# Nanobody mutations against a heavy-metal-associated domain protein from Flavobacteriaceae

The surface the binder covers is a helix, the loop that follows it, and the strand after that. It mixes greasy patches with charged side chains of both signs. The target is a heavy-metal-associated domain protein from Flavobacteriaceae, and the binder is a nanobody, a single antibody domain. Every structure and every effect described here is computed, by comparing a prediction model's interface scores between designs; nothing is measured, and whether any of these designs really binds is unknown.

Target sequence: MRTSIIIQNLKCGGCVKTIITKLAELPTISEIEINTKTSTVSFTTTNTDDALEVKAKLKALGYPSIEDANSILTKAKSFVSCASGRMK

Starting binder sequence: QVQLVESGGGLVQPGGSLRLSCAASGFTDPLFSMGWYRQAPGKQRELVARFDSDGETDYADSVKGRFTISGDNAKNTVYLQMNSLKPEDTAVYYCNAGMVRYGPTIRVERYWGQGTQVTVSS

Modelled complex:
């Protein structure tokens, strides 16, 4: 199962090493890819529980998913979606 | 192709010592990290010790002070020195290597050895 998470706060290449090191603690995920231009972390896992743990680890490191913010708060979602997508 | 070959496992009494070795070959990209994981029957595989390219080490709390990870760049080999072994350390120990491929997308590939059995029993 291939999962991609768009994260917030990814600014520099040094942060990438921290992310890779922390995700490598999970032996059940593989093929980790990070696209710094799109702030996307992708990986392959055998089950959904591991994907949720990756999401939690990224959040704990200061890289919450954009979906996490949306699922918790219903505030100005439409503005964020409109601003985040296509014109940047 | 990358191969990881583990050795050094066996049966030992509590308080004893073992040294695990993992020889690595076939790398096409810079090695990011090497380390050891273990899996006891009925449990998930867990990190034991990891060594990265900056020389930083990371140990599970349960093994700190007893286990030491080290490397030999000339032989492309990582070692795990296990001292003061306890029955709780009984598991299959797996060598792990990570490589990072830099480019437009940064990719991490992980490789595993076959596992070597460590049994600590009276």
């Amino acid at each position: 199962m291939r999962t991609s998470i768009i994260i917030q706060n990814l600014k520099c290449g040094g942060c990438v090493k921290t992310i890779i090191t922390k995700l490598a603690e999970l032996p059940t995920i593989s093929e980790i890819e990070i696209n710094t231009k799109t702030s996307t972390v992708s990986f392959t896992t055998t089950n959904t529980d591991d994907a949720l743990e990756v999401k939690a680890k990224l959040k704990a490191l200061g890289y919450p998913s954009i979906e996490d913010a949306n699922s918790i708060l219903t505030k100005a979602k439409s503005f964020v979606s409109c601003a985040s997508g296509r014109m940047k | 192709q990358v191969q990881l070959v583990e050795s050094g496992g066996g049966l030992v009494q509590p308080g004893g010592s073992l040294r695990l070795s993992c020889a690595a070959s076939g790398f096409t990209d810079p090695l990011f990290s090497m380390g050891w994981y273990r899996q006891a029957p009925g449990k998930q595989r867990e990190l034991v010790a990891r060594f990265d390219s900056d020389g930083e080490t990371d140990y599970a709390d349960s093994v700190k002070g007893r286990f030491t990870i080290s490397g030999d760049n000339a032989k492309n080999t990582v070692y795990l020195q296990m001292n003061s072994l306890k029955p709780e350390d009984t598991a299959v120990y797996y060598c792990n290597a990570g490589m990072v491929r830099y480019g437009p997308t940064i990719r991490v590939e992980r490789y595993w050895g076959q596992g070597t059995q460590v049994t600590v029993s009276s």

Numbering is sequential along each chain. On the target, the helix offers Val16, Lys17, Ile20, Thr21, Ala24 and Glu25, the loop offers Leu26, Pro27 and Ile29, and the strand offers Ile32, Glu33, Ile34 and Asn35. In the starting binder, Phe32 in CDR1 sits on target Lys17 and Ile20. In CDR2, Arg50 pairs with target Glu25 and Asp54 with target Lys17, while Asp58 lies uncomfortably near Glu25, which has the same charge. CDR3 runs along the strand: the backbones of Ile106 and Val108 hydrogen-bond with those of target Ile34 and Ile32, Arg107 pairs with target Glu33, and the Arg110 side chain hydrogen-bonds to the backbone of the loop. Framework residues Tyr37 and Trp112 rest on target Pro27.

The starting binder is the first template. Each step mutates the current template, and a mutant replaces it only if it is predicted to be better.

1. The binder is changed by Asp54→Tyr in CDR2 and Arg107→Pro in CDR3. What follows for predicted binding is impairment, and the template stays. Asp54 forms a salt bridge with target Lys17, and Arg107 forms one with target Glu33 while lying against it. The model does not place either new side chain reliably, so their contacts are unknown. Neither tyrosine nor proline carries a charge, so losing both pairings is a likely reason.

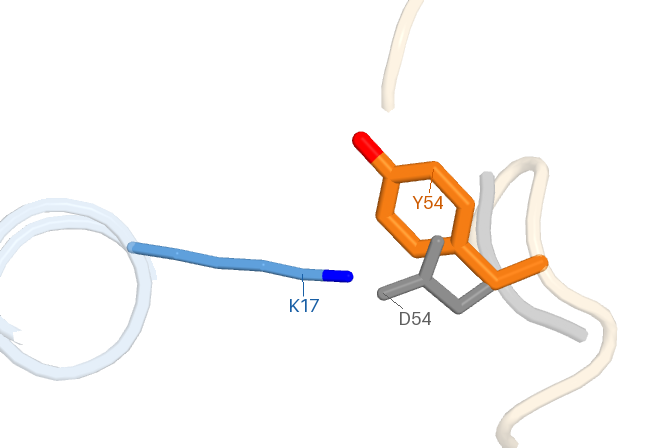
Asp54→Tyr near target Lys17, with the old side chain gray, the new one orange and the target blue. Each close-up shows one of several predicted models, with close polar atoms joined by dashes; some don't hold up in repeat predictions, and the text doesn't count them.

2. Binder with Arg50→Ser in CDR2 and Arg107→Ser in CDR3: a weaker predicted hit than the running best, so the template is kept. Arg50 pairs with target Glu25, at the end of the helix, and Arg107 with target Glu33 on the strand. Serine is small and uncharged, so it cannot replace either salt bridge, which probably explains the result. The mutant's own contacts are not resolved, and the two losses cannot be separated.

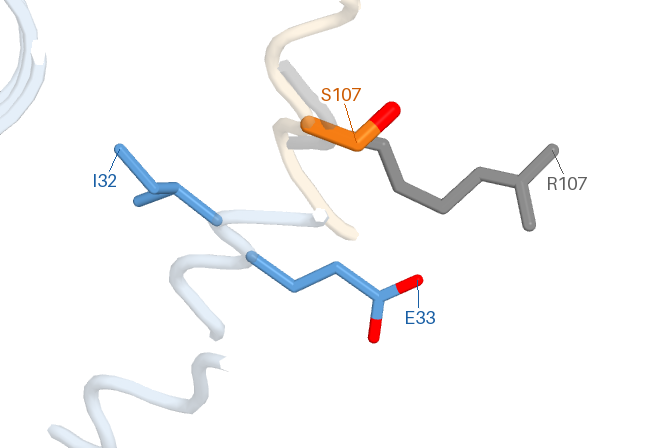
Arg107→Ser, shown with target Ile32 and Glu33.

3. Predicted binding verdict, Ser53→Tyr in CDR2 and Val108→Ile in CDR3: worsened. The template does not change. Ser53 only grazes target Lys17. Val108 does more, lying against target Ile20 and Ile32 and sharing a backbone hydrogen bond with Ile32. Isoleucine is as oily as valine and only slightly larger, and no trustworthy placement exists for either new residue. The contacts do not explain the loss.

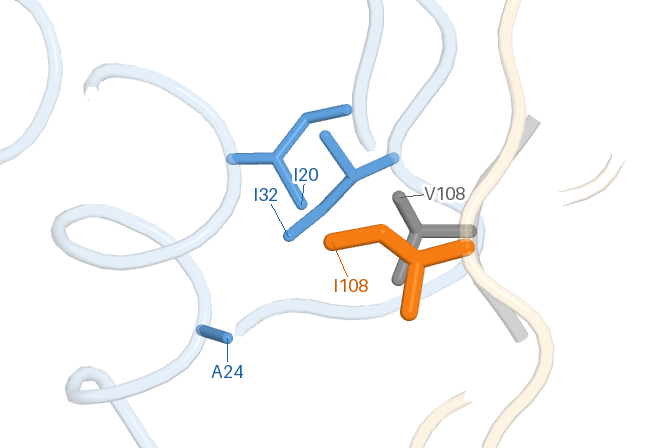
Val108→Ile, shown with target Ile20, Ala24 and Ile32.

4. Note re Phe32→Ile in CDR1 and Asp54→Gly in CDR2: together they weaken predicted affinity for the target, and the template carries on as it was. Phe32 covers target Lys17 and Ile20 with its ring, while Asp54 holds Lys17 through a salt bridge. Isoleucine has no ring and glycine no charge, so Lys17 probably loses partners of two kinds. The new contacts are unclear, and the pair does not show which loss matters more.

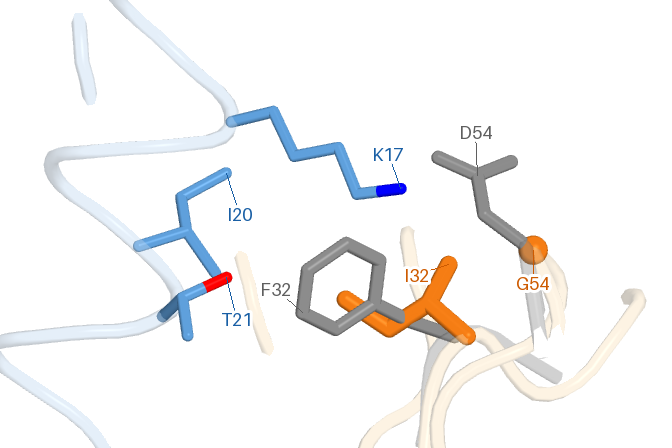
Phe32→Ile and Asp54→Gly, shown with target Lys17, Ile20 and Thr21.

5. The binder is changed by Glu56→Asp in CDR2 and Pro104→Glu in CDR3. What follows for predicted binding is enhancement, and this double mutant becomes the template. Glu56 has no steady contact with the target, whereas Asp56 rests against target Lys88. Pro104 only brushes target Asn35; Glu104 brushes both Asn35 and Lys37. An acid near a lysine is a favorable match of charge, which may help at either site. The credit stays shared, since neither mutation is tested alone.

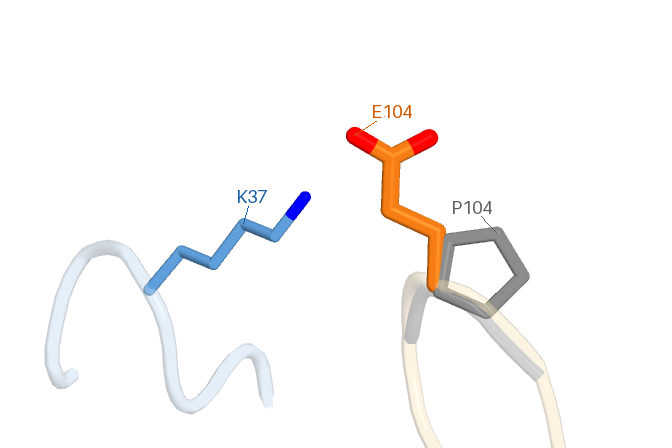
Pro104→Glu near target Lys37.

6. Binder with Glu104→Thr and Ile106→Pro, both in CDR3: a far weaker predicted hit than the running best, so the template holds. Glu104 lightly touches target Asn35 and Lys37. Ile106 is more deeply involved, lying on target Val16 and sharing a backbone hydrogen bond with Ile34. Proline has no backbone N–H, so it is poorly suited to a strand-like pairing, and this may account for much of the drop. The mutant's contacts cannot be read with confidence.

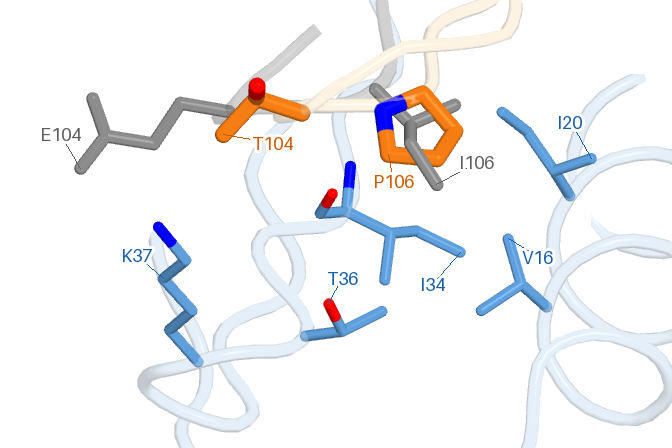
Glu104→Thr and Ile106→Pro, shown with target Val16, Ile20, Ile34, Thr36 and Lys37.

7. Predicted binding verdict, Thr105→Ile and Val108→Pro in CDR3: worsened. The template remains in place. Thr105 sits against target Glu33, and Val108 fills the space by target Ile20 and Ile32 while its backbone bonds to that of Ile32. Proline's missing N–H is again a plausible cause, now at Val108. The model gives no dependable position for the new residues, and Thr105→Ile may contribute.

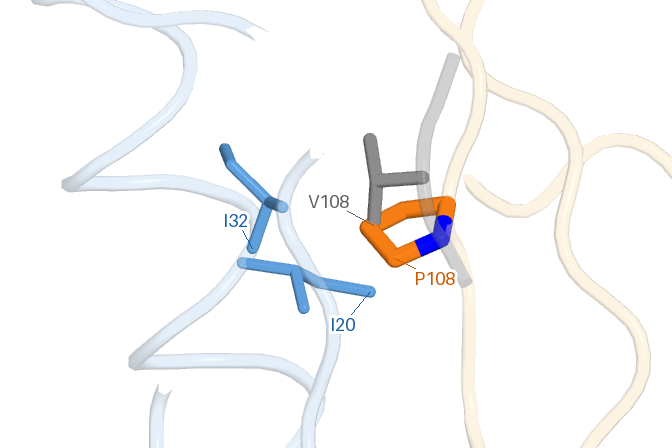
Val108→Pro, shown with target Ile20 and Ile32.

8. Note re Ile106→Tyr and Arg110→Leu in CDR3: the pair leaves predicted affinity for the target about as is, and the template is retained. Tyr106 keeps the contact with target Val16 and the backbone bond to Ile34, and adds Thr36. Leu110 still lies on target Ala24 but loses Arg110's hydrogen bonds to the backbone of Ala24, Leu26 and Ile29. The binder also shifts: Tyr37 now bonds to the backbone of Thr21 instead of Ala24 and touches Ala24 and Glu25, while Trp112 leaves Pro27. Gains and losses seem to cancel.

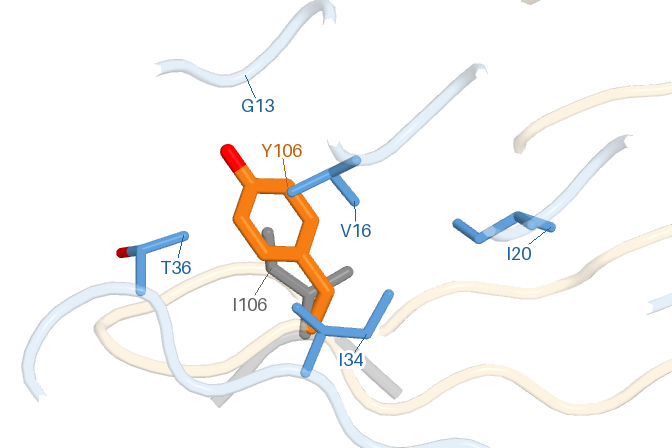
Ile106→Tyr, shown with target Gly13, Val16, Ile20, Ile34 and Thr36.

9. The binder is changed by Phe32→Glu in CDR1 and Thr105→Arg in CDR3. What follows for predicted binding is impairment, and the template is unchanged. On charge alone both look sensible, since Phe32 touches target Lys17 and Thr105 touches target Glu33. But Phe32 also covers oily Ile20, where a charged glutamate is a poor substitute for an aromatic ring, and that may outweigh the rest. How the mutant actually sits is uncertain.

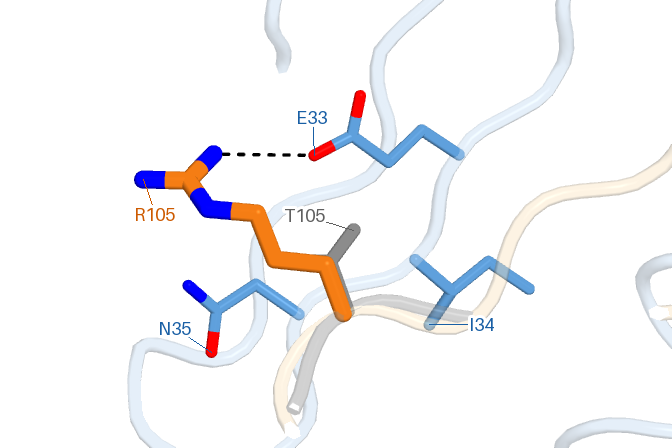
Thr105→Arg, shown with target Glu33, Ile34 and Asn35.

10. Binder with Phe32→Tyr in CDR1 and Asp52→Asn in CDR2: a far weaker predicted hit than the running best, which therefore stays. Phe32 lies on target Lys17 and Ile20, and Asp52 in this template forms a salt bridge with Lys17. Tyrosine keeps the ring, while asparagine gives up the charge, so the lost salt bridge is one possible cause. With no reliable view of the mutant's contacts, the size of the fall is not explained.

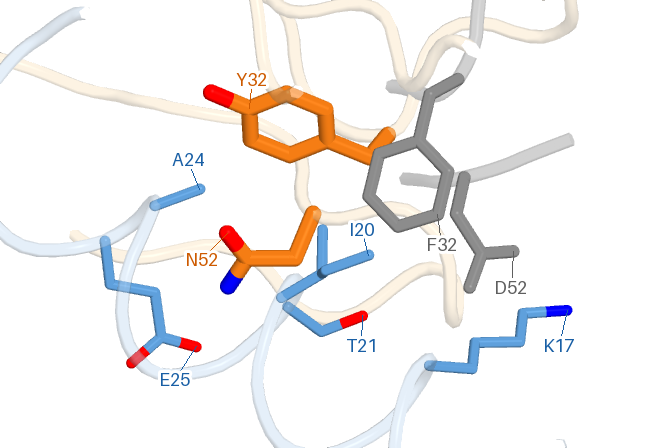
Phe32→Tyr and Asp52→Asn, shown with target Lys17, Ile20, Thr21, Ala24 and Glu25.

11. Predicted binding verdict, Arg50→Pro in CDR2 and Arg110→Ala in CDR3: much worsened. The template survives. Arg50 here hydrogen-bonds to the backbone of target Thr21. Arg110 does the same with Ala24, Leu26 and Ile29, and also lies on Ala24. Neither proline nor alanine has a side chain that can hydrogen-bond, and alanine is far smaller than arginine, so a broad loss of contact is likely. The replacements' positions are not well defined, and the blame cannot be divided.

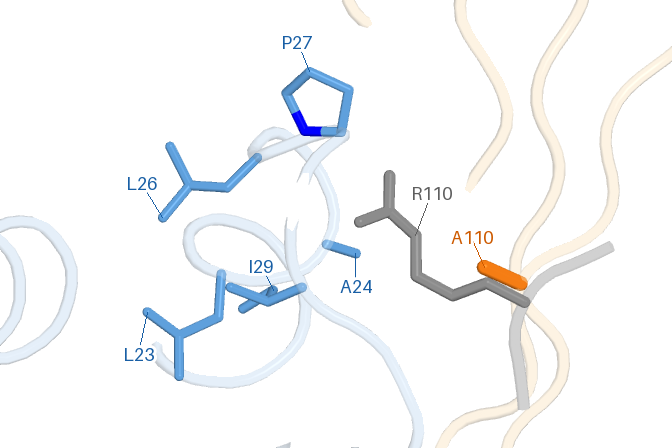
Arg110→Ala, shown with target Leu23, Ala24, Leu26, Pro27 and Ile29.

12. Note re Asp54→Glu in CDR2 and Ile106→Lys in CDR3: the two together greatly weaken predicted affinity for the target, and the template is not replaced. Asp54 pairs with target Lys17 and touches Lys88; glutamate keeps the charge on a longer side chain. Ile106 lies on oily Val16, where a charged lysine is a poor match. That mismatch is the likelier cause, though the mutant's contacts are unresolved and Asp54→Glu is not cleared.

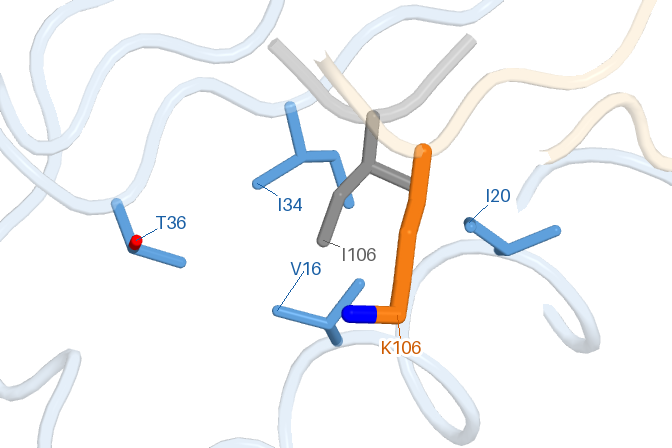
Ile106→Lys, shown with target Val16, Ile20, Ile34 and Thr36.

13. The binder is changed by Gly98→Leu at the start of CDR3. What follows for predicted binding is a large enhancement, and the mutant becomes the template. Gly98 has no steady contact with the target. Leu98 lightly touches target Ile20 and Ala24, an oily side chain meeting oily neighbors, and Asp56 now forms a salt bridge with Lys17. As the only mutation, Gly98→Leu earns the credit, though such light contacts do not fully explain so large a gain.

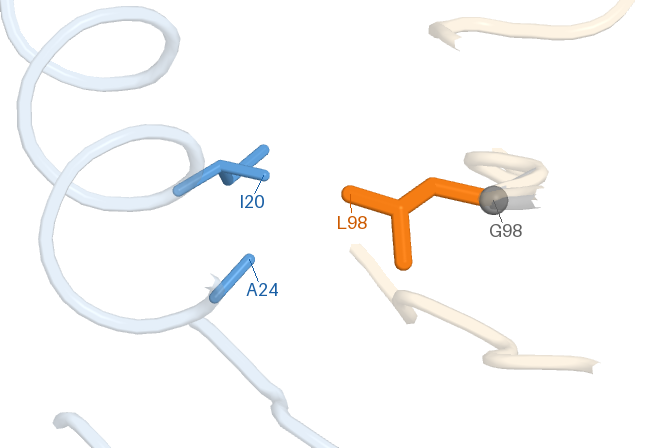
Gly98→Leu, shown with target Ile20 and Ala24.

14. Binder with Thr105→Asn in CDR3: a predicted hit comparable to the running best, so the template stands. Thr105 rests against target Glu33. Asn105 gives up that contact and hydrogen-bonds to target Asn35 instead. One polar side chain replaces another, and the exchange appears to be even.

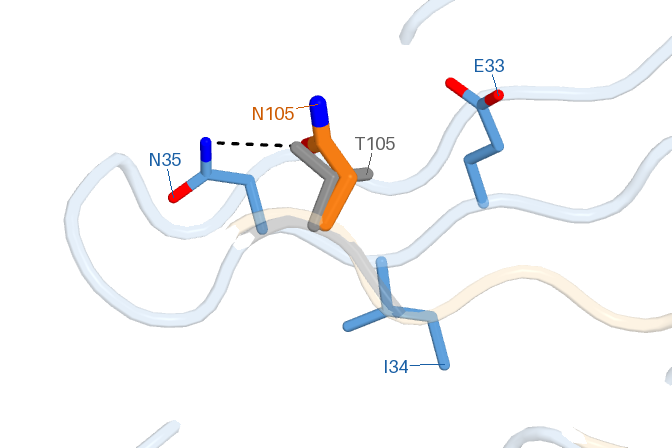
Thr105→Asn, shown with target Glu33, Ile34 and Asn35.

15. Predicted binding verdict, Asp52→Leu in CDR2 and Glu109→Arg in CDR3: improved. The double mutant is the new template. Asp52's salt bridge with target Lys17 disappears, and Leu52 only skims Lys17 and Thr21. Residue 109 has no steady contact before or after. Arg50 regains a hydrogen bond to the backbone of Thr21, which may help, while Asp54 and Asp56 remain as acidic partners for Lys17. The contacts do not show which mutation deserves the credit.

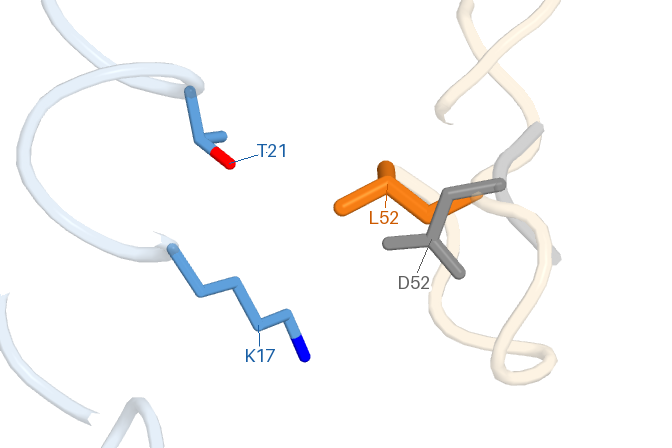
Asp52→Leu, shown with target Lys17 and Thr21.

16. Note re Leu52→Ile in CDR2: it leaves predicted affinity for the target about as is, and the template keeps leucine. Both side chains lightly touch target Lys17 and Thr21. They are equally oily and the same size, so the shape of the side chain seems to matter little here.

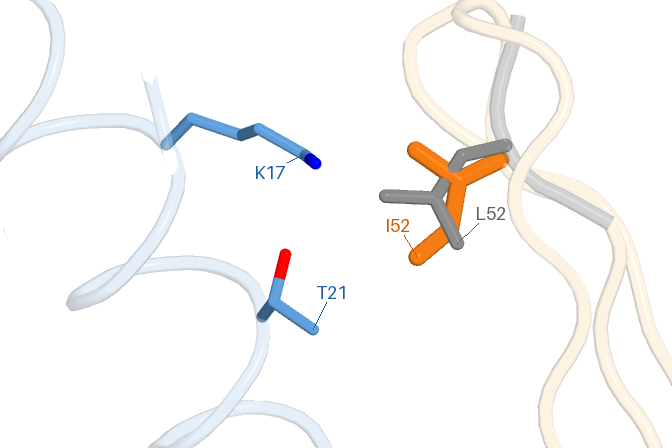
Leu52→Ile, shown with target Lys17 and Thr21.

17. The binder is changed by Phe32→Tyr in CDR1 and Thr105→Ile in CDR3. What follows is no clear net effect on predicted binding, and the template is kept. Tyr32 still lies on target Ile20 and adds hydrogen bonds to Thr21 and to the backbone of Lys17. Ile105 touches Glu33 and Asn35, and Glu104 gains a salt bridge with Lys37. The picture looks richer but the prediction is no better, and the contacts do not say why.

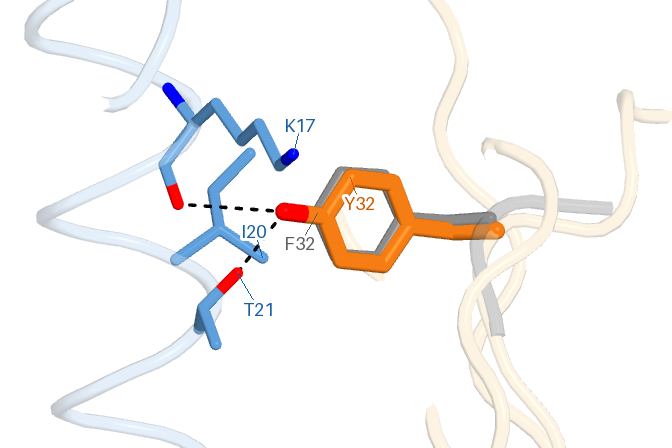
Phe32→Tyr, shown with target Lys17, Ile20 and Thr21.

18. Binder with Ile106→Val in CDR3: a predicted hit comparable to the running best, so the template is not replaced. Val106 keeps both the contact with target Val16 and the backbone bond to Ile34. Valine is slightly smaller but just as oily, which fits the unchanged result.

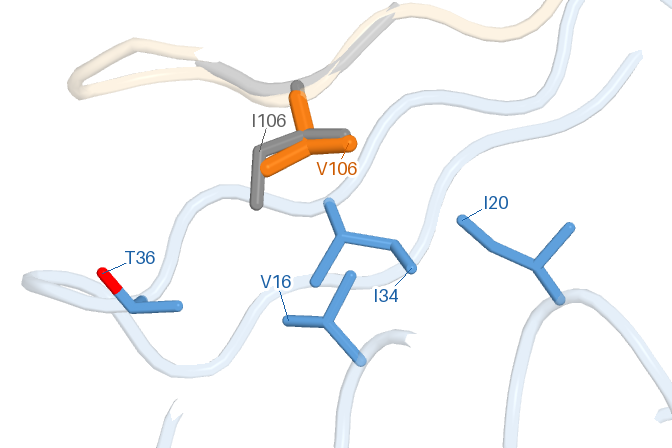
Ile106→Val, shown with target Val16, Ile20, Ile34 and Thr36.

The best design overall is therefore the template from step 15. It carries Asp52→Leu, Glu56→Asp, Gly98→Leu, Pro104→Glu and Glu109→Arg, and is predicted to be far better than the starting binder, with moderate confidence in its interface.

Final binder sequence: QVQLVESGGGLVQPGGSLRLSCAASGFTDPLFSMGWYRQAPGKQRELVARFLSDGDTDYADSVKGRFTISGDNAKNTVYLQMNSLKPEDTAVYYCNALMVRYGETIRVRRYWGQGTQVTVSS

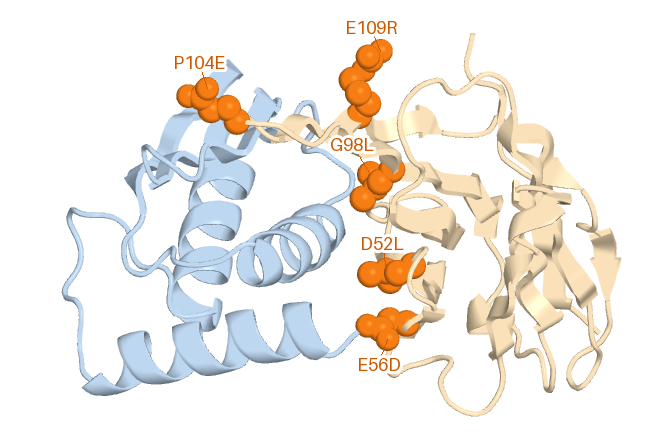
The whole final complex, target pale blue and binder pale orange, with the side chains that differ from the start as orange spheres.

What this target wants, as far as the predictions show, is a CDR3 that pairs with its strand and an oily, acid-edged cover for its helix. At position 106 the predictions favor an oily or aromatic side chain against target Val16: valine is tolerated alone and tyrosine in a pair, while the pairs bringing proline or lysine fall far. Position 108 is best left as valine, though both alternatives were tried only in pairs. Leucine at 98, beside target Ile20 and Ala24, is the clearest single gain.

Around target Lys17, the predictions favor an aromatic ring at 32, either phenylalanine or tyrosine, and an aspartate at 54. Every change at 54 comes with a loss, but always alongside another mutation. Position 52 needs no acid in the final setting, where leucine and isoleucine do equally well; the steep fall with asparagine came in a different template and beside another change. Aspartate at 56 and glutamate at 104 suit the nearby lysines, but their separate worth is untested.

Arginines at 50 and 107 match target Glu25 and Glu33, and the pairs that remove them do worse. At 110, arginine serves well and leucine is tolerated in one pair, whereas the pair bringing alanine collapses. Position 105 is forgiving, accepting asparagine alone and isoleucine in one pair. The main things to avoid are proline in the strand-pairing part of CDR3, charge against Val16, and removing several charged partners at once.